The target is a late competence development ComFB family protein from Eubacteriales.

Target sequence: MNGEDANSYVIKNVVEELVAFHLDDCIAAAGTCGCPRCRADITAYTLNHFPPRYVVTEMGDILVRANMMTPQSGADIIAEVMQAIKVVSQSPHHKSESPVG

Starting binder sequence: MSKEERLEKIADEFSKKARKYAKKHGLPKFAKQLIDFFFFILKYGVKHPDEWDIIKEPMKKVMPSLKSSGEDVEEVEKMFERVIEIFDEIAKQ

Computed backbone of the complex, before any changes:
Amino acid sequence: MNGEDANSYVIKNVVEELVAFHLDDCIAAAGTCGCPRCRADITAYTLNHFPPRYVVTEMGDILVRANMMTPQSGADIIAEVMQAIKVVSQSPHHKSESPVG
Amino acid sequence: MSKEERLEKIADEFSKKARKYAKKHGLPKFAKQLIDFFFFILKYGVKHPDEWDIIKEPMKKVMPSLKSSGEDVEEVEKMFERVIEIFDEIAKQ
């Protein structure tokens, strides 16, 4: 009995891995909080403000990534992450000594 | 030895050489990311040699990014140019 479909399709946004690649360097450069909640908030903001590139197949992944493995695309992603850091750091949602509101 | 097995051995050999070179010369993080992406493409080509003519174009497209990624990348560029030639030859068989 094979109840699993080993060939089922998984939809993937290539931009997520590219953001993750730059995230630590951007946080370090900004000198901002790198806790798990801030990382998640920065990532979510970035992904909501950067065009997604959804792929289904390995060939699609290769084609899309080749277009994004450039210095210009890296600079564009870094700029958006830095903007996200600016926004998140102004109103952080990480746990603190006092609840906000 | 099958076409796939020959391509896999070649990809593994060039992966080891490229990674050893990258470590010895302290290549920057972006260059290492590109090297990893090139081997992702090669692994696909091992599984799908009939599609090699298509997927080698993304690899060639990214080569200028490798060239501009830092110093001392020329030997890695040569390695990947050579592996493309070898894959071209074997994939046609």

All structures and binding outcomes here are computed predictions, not measurements.

## Variant 1

The binder receives E51F+P58M+S65L. Its loop residue E51 touches target M59, while in helix 3, P58 rests on target I62 and L63, and S65 hydrogen-bonds to the target M69 backbone. Against the starting design, the first incumbent, this is predicted to leave a much poorer binder. The variant cannot be placed reliably on the target, so contacts offer no explanation.

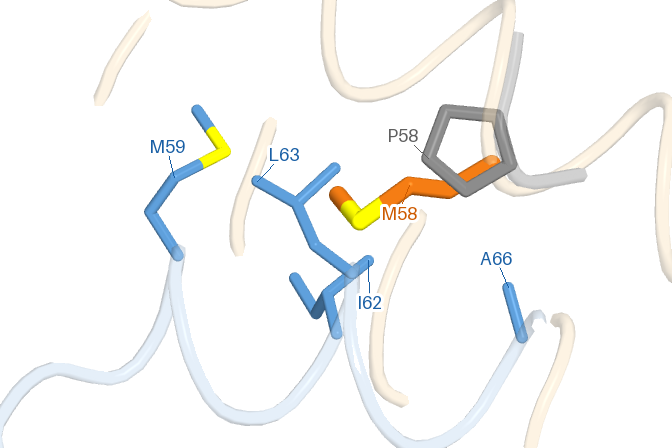
Binder P58M, overlaid on the earlier pose near target M59, I62, L63 and A66, with the old side chain gray, the new one orange and target residues blue. Dashes in these pictures mark polar contacts in a single prediction; the text follows the consensus of the predictions, so the two can differ.

## Variant 2

Next is K29M+I54T+K61M+S65A. In helix 2, K29 forms a salt bridge with target D25 and both packs against and hydrogen-bonds to target F21. I54 touches target M59, while K61 and S65 hydrogen-bond to target N67 and M69, respectively. In the prediction, this looks like a much worse binder than the incumbent. M29 lies against target F21, H22 and D25, but the other new residues make little contact. Losing the salt bridge and hydrogen bonds probably outweighs that packing.

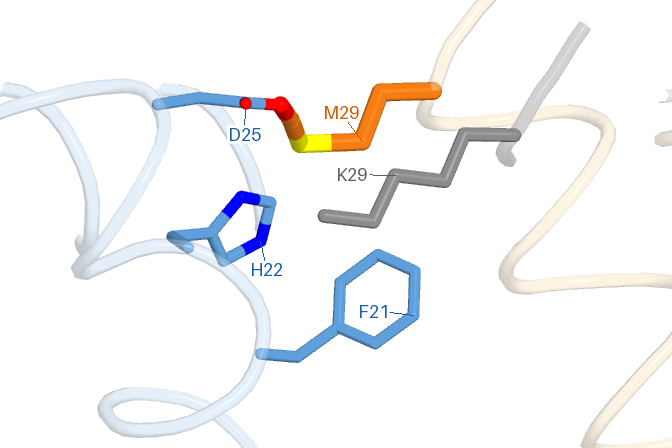
Binder K29M beside target F21, H22 and D25.

## Variant 3

In F37E+I55L+K61E, the original F37 of helix 2 covers target I62, R65, A66 and M69. I55 touches target M59, and K61 bonds to target N67. The computed verdict: likely a far poorer binder than the incumbent. E37 pairs with target R65 but leaves the nonpolar residues, and E61 loses the hydrogen bond. Although L55 adds target I62, charge seems a poor trade for hydrophobic cover here.

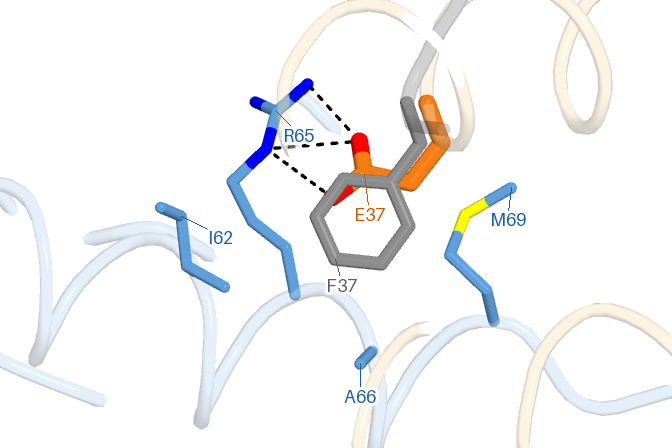
Binder F37E with target I62, R65, A66 and M69.

## Variant 4

F40Q+I41M+K61Y replaces two helix 2 residues that rest on target I62, plus the lysine bonded to target N67. Against the incumbent, it is predicted to bind much more weakly. Q40 keeps I62 and hydrogen-bonds to target D61 and R65, but M41 only grazes I62 and Y61 finds no stable partner. The new bonds apparently cannot offset those losses.

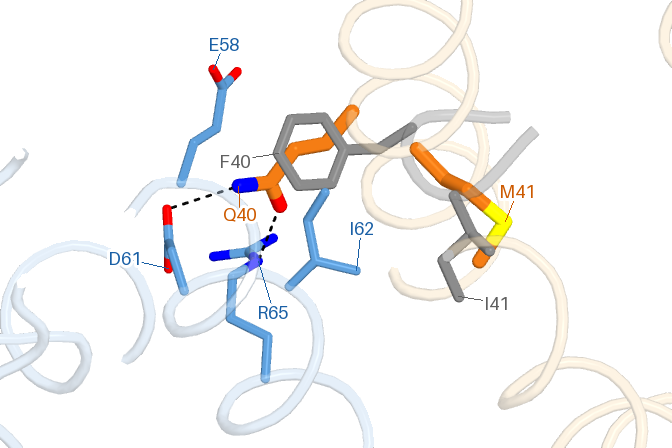
Binder F40Q+I41M near target E58, D61, I62 and R65.

## Variant 5

The substitutions are F30L+Y44I+I54V+P58L. On the target, F30 touches T70, Y44 spans E58, M59 and I62, I54 meets M59, and P58 meets I62 and L63. The modelled variant looks far worse than the incumbent. L30 shifts to target F21 and L58 adds target A66, but I44 loses target M59 and V54 hardly reaches it. Shorter side chains may leave that methionine poorly covered.

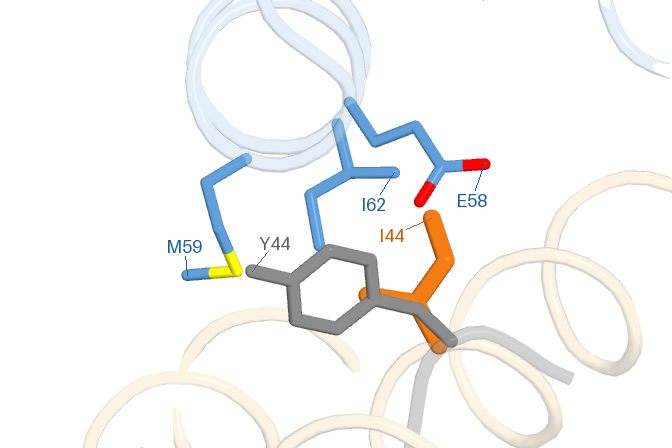
Binder Y44I beside target E58, M59 and I62.

## Variant 6

F37N+F40M+V62A alters the phenylalanines that share target I62, along with helix 3's V62, which touches target A66 and M69. The prediction: likely a much poorer binder than the incumbent. No dependable pose emerges. Removing so much hydrophobic bulk at once is a plausible cause.

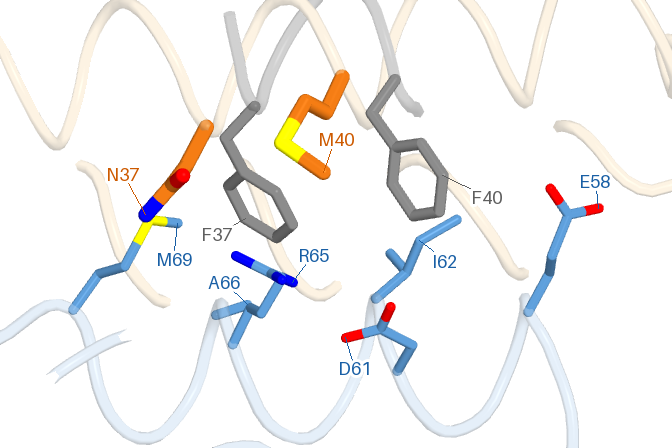
Binder F37N+F40M with target E58, D61, I62, R65, A66 and M69.

## Variant 7

F30L+Q33M+L34Y+F37W reworks helix 2. F30 touches target T70, the other three all meet target M69, and Q33 also reaches target F21. Against the incumbent, weaker binding is predicted. M33 and Y34 keep their partners, but L30 disengages, W37 loses target I62, and binder V62 loses target A66 and M69. The larger rings may hold helix 3 away.

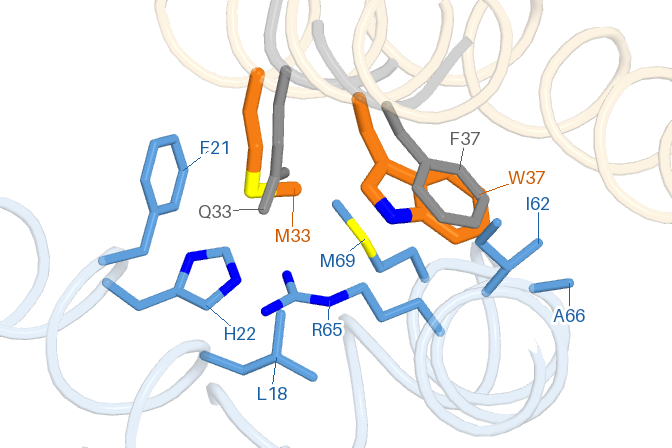
Binder F37W+Q33M near target L18, F21, H22, I62, R65, A66 and M69.

## Variant 8

F30L+I41T+E51M changes residues touching target T70, I62 and M59, respectively. The variant looks like a worse binder than the incumbent in the model. T41 and M51 retain their partners, L30 moves to target F21, and binder I54 slips off target M59. Smaller side chains at 30 and 41 may bury less nonpolar surface.

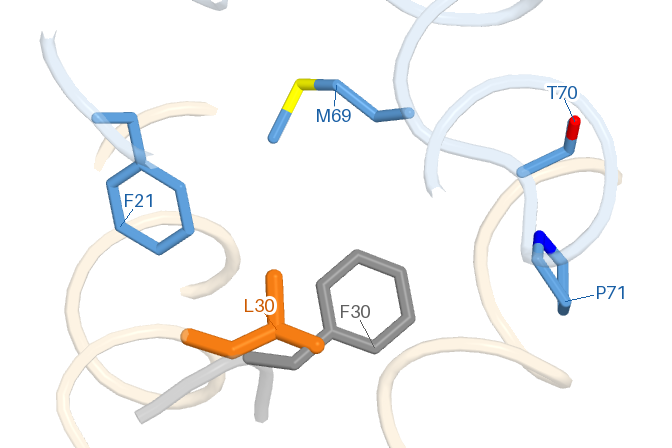
Binder F30L with target F21, M69, T70 and P71.

## Variant 9

In K29F+Q33A+F40E+E51P, the outgoing K29 pairs with target D25, Q33 touches target F21 and M69, F40 touches target I62, and E51 touches target M59. The computed outcome: likely far poorer binding than the incumbent's. F29 packs without the lysine's polar bonds, A33 keeps only F21, and P51 disengages. E40 trades I62 for a salt bridge with target R65, again suggesting that this pairing cannot make up for contacts lost.

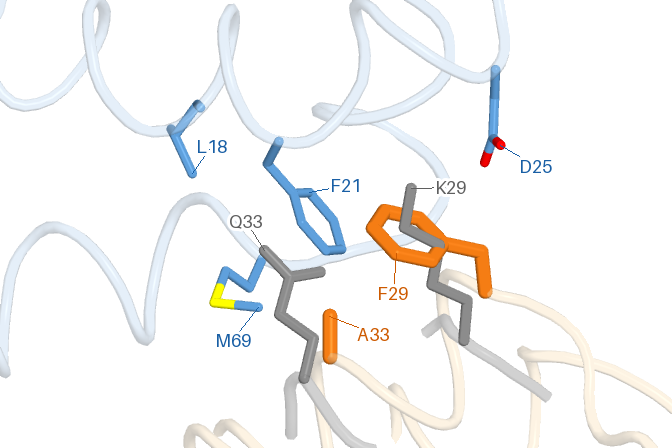
Binder K29F+Q33A near target L18, F21, D25 and M69.

## Variant 10

Here the binder takes Q33M+K47H+P58N+V62M. On the target, Q33 touches F21 and M69, K47 forms a salt bridge with E58, P58 meets I62 and L63, and V62 meets A66 and M69. Against the incumbent, this is predicted to give a poorer binder. M33 preserves its contacts, but H47 and M62 make no lasting ones, and N58 reaches only target A66. Weaker packing along helix 3 probably contributes.

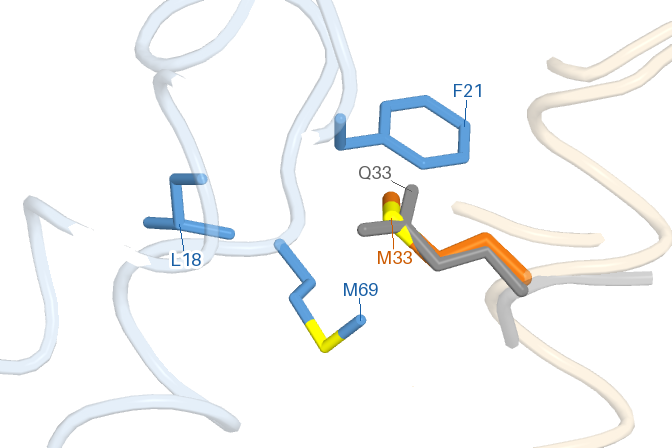
Binder Q33M beside target L18, F21 and M69.

## Variant 11

K29E+F37W+I41V replaces the lysine paired with target D25 and two residues resting on target I62. As modelled, it looks like a much worse binder than the incumbent. W37 and V41 keep the original partners, while E29 still touches target F21 but loses its polar bonds. Placing a negative charge near D25 is the likeliest problem.

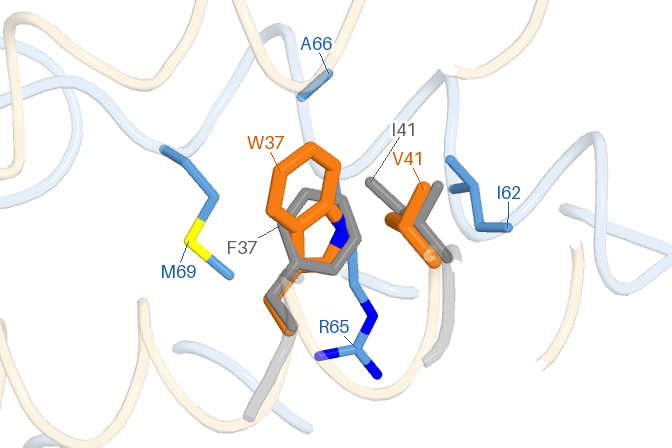
Binder F37W+I41V with target I62, R65, A66 and M69.

## Variant 12

In F37L+Y44F+I55L, the original F37 covers target I62, R65, A66 and M69, while Y44 and I55 share target M59. The prediction: likely a poorer binder than the incumbent. L37 keeps only R65 and M69, and L55 adds I62. F44 and binder I54 both lose M59, and binder K47 loses its salt bridge to target E58. The missing tyrosine hydroxyl may matter, though it is not tested alone.

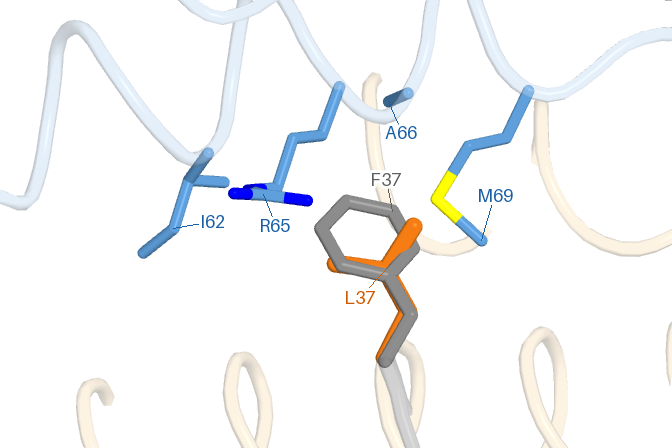
Binder F37L with target I62, R65, A66 and M69.

## Variant 13

K29W+Q33V+F37E+V62Y changes two residues touching target F21 (K29 and Q33) and two touching target A66 and M69 (F37 and V62). Against the incumbent, far weaker binding is predicted. The complex has no trustworthy arrangement. Losing the lysine's salt bridge while putting charge on a nonpolar patch could be responsible.

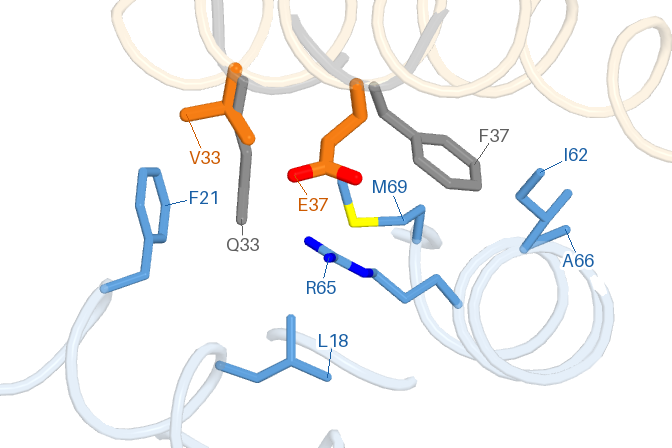
Binder F37E+Q33V, overlaid on the earlier pose near target L18, F21, I62, R65, A66 and M69.

## Variant 14

In F30W+Q33N+F37I+V62N, the old F30 touches target T70, and the other three surround target M69. The computed variant looks much worse than the incumbent. Its placement is too uncertain to assign contacts, though asparagines would be expected to suit the methionine poorly.

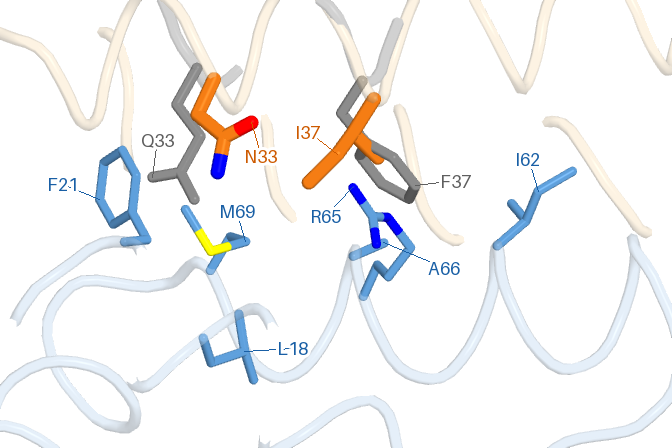
Binder F37I+Q33N near target L18, F21, I62, R65, A66 and M69.

## Variant 15

Next comes Q33R+F40L+I55L+S65Y. On the target, Q33 touches F21 and M69, F40 touches I62, I55 touches M59, and S65 bonds to the M69 backbone. The modelled result: likely a poorer binder than the incumbent. The first three keep their partners. Y65 exchanges the hydrogen bond for packing against target T70 and P71, and binder F30 loses T70, perhaps displaced by the new ring.

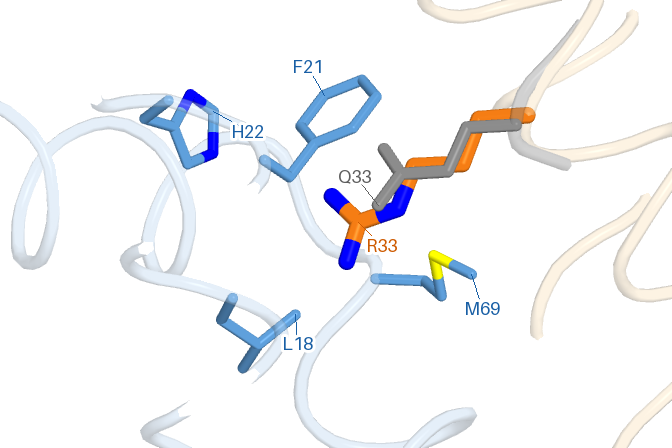
Binder Q33R beside target L18, F21, H22 and M69.

## Variant 16

In F40Y+P58Q+F80L, F40 rests on target I62, P58 touches target I62 and L63, and F80 in helix 4 has no stable target partner. Against the incumbent, this is predicted to produce a better binder. Y40 keeps I62 while packing against and hydrogen-bonding to target D61. Q58 adds target A66, L80 stays off the interface, and binder V62 loses target M69. Adding a polar bond while keeping the ring's packing plausibly helps, although no substitution is isolated. All three carry forward in the new incumbent.

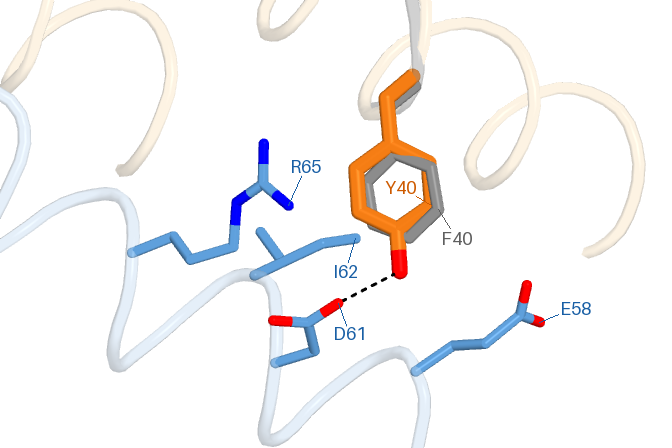
Binder F40Y with target E58, D61, I62 and R65.

## Variant 17

Q33M+L34K+I41L+V62L is built on that design. Q33 and L34 touch target M69, I41 touches target I62, and V62 touches target A66. In the prediction, it looks like a far worse binder than the incumbent. M33 adds target L18, K34 hydrogen-bonds to the M69 backbone, L41 keeps I62, and L62 switches to M69. However, binder Y40 swaps its bond from target D61 to E58, and binder F30 leaves target T70 and P71. The interface may have shifted into a poorer fit.

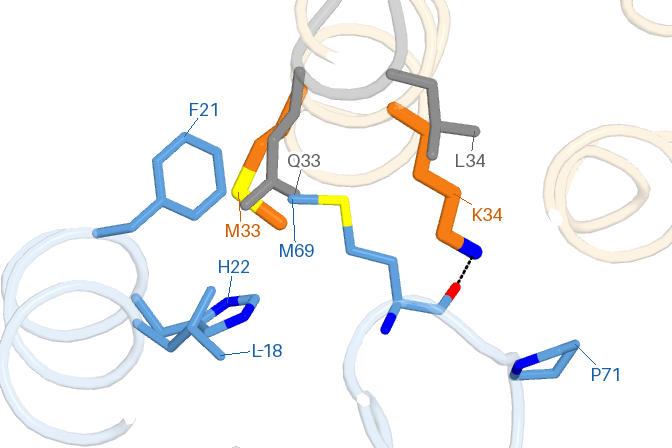
Binder Q33M+L34K near target L18, F21, H22, M69 and P71.

## Variant 18

In Q33A+F37L+I55L+S68E, Q33 touches target F21 and M69, and F37 covers target I62, R65, A66 and M69. In this incumbent, I55 only grazes target M59, as S68 does target P71. The computed verdict: likely a better binder than the incumbent. A33 keeps F21, L37 keeps R65 and M69, L55 engages M59 and I62, and E68 packs against P71. Binder F30 gains F21 and M69, possibly using space freed by the smaller residues. Q33A, F37L and I55L each appeared in losing variants, so their value may depend on context. All four carry forward.

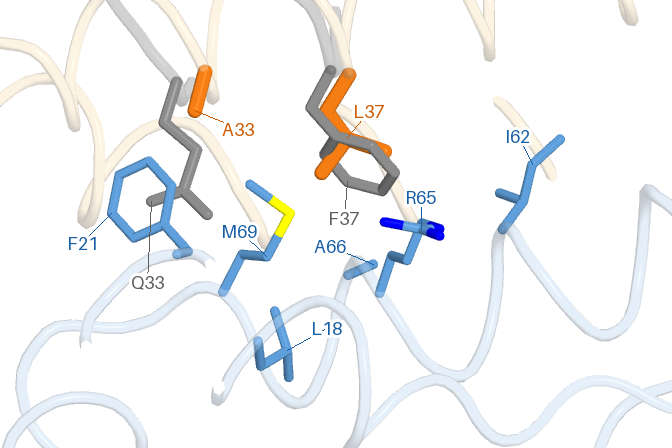
Binder F37L+Q33A near target L18, F21, I62, R65, A66 and M69.

## What the predictions favor

The best design is variant 18, which carries Q33A+F37L+F40Y+I55L+P58Q+S68E+F80L. It is predicted to bind far better than the start, with a confidently modelled interface.

Final binder sequence: MSKEERLEKIADEFSKKARKYAKKHGLPKFAKALIDLFFYILKYGVKHPDEWDILKEQMKKVMPSLKESGEDVEEVEKMLERVIEIFDEIAKQ

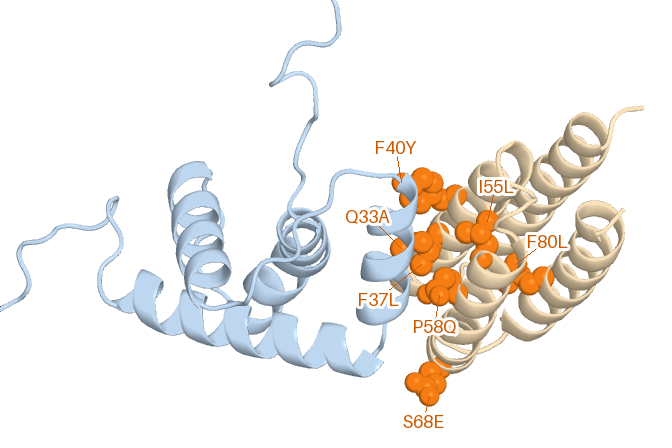
The final complex, with the target pale blue, the binder pale orange and side chains that differ from the start as orange spheres.

The predictions favor close packing by binder helices 2 and 3 over target F21, M59, I62, A66 and M69. Substitutions always came in groups, so individual preferences remain inferences.

Around target F21 and M69, the favored set is aromatic F30, small A33, and leucines at 34 and 37. Target M59 and I62 are covered by binder I41, Y44, E51, I54 and L55, with Q58 extending to target L63 and compact V62 resting on target A66. Binder E68 adds packing at target P71.

Polar bonds complete the fit: binder K29 to target D25 and the F21 backbone, Y40 to target D61, K61 to target N67, and S65 to the target M69 backbone. These positions favor a positive charge at 29, a hydroxyl-bearing ring at 40, a long hydrogen-bond donor at 61 and a small one at 65.

Every variant replacing binder K29, F30, I41, Y44, K61, V62 or S65 is predicted to be worse. The predictions also argue against an acid at binder position 29, polar residues or tryptophan at 37, and giving up hydrophobic packing for a salt bridge to target R65.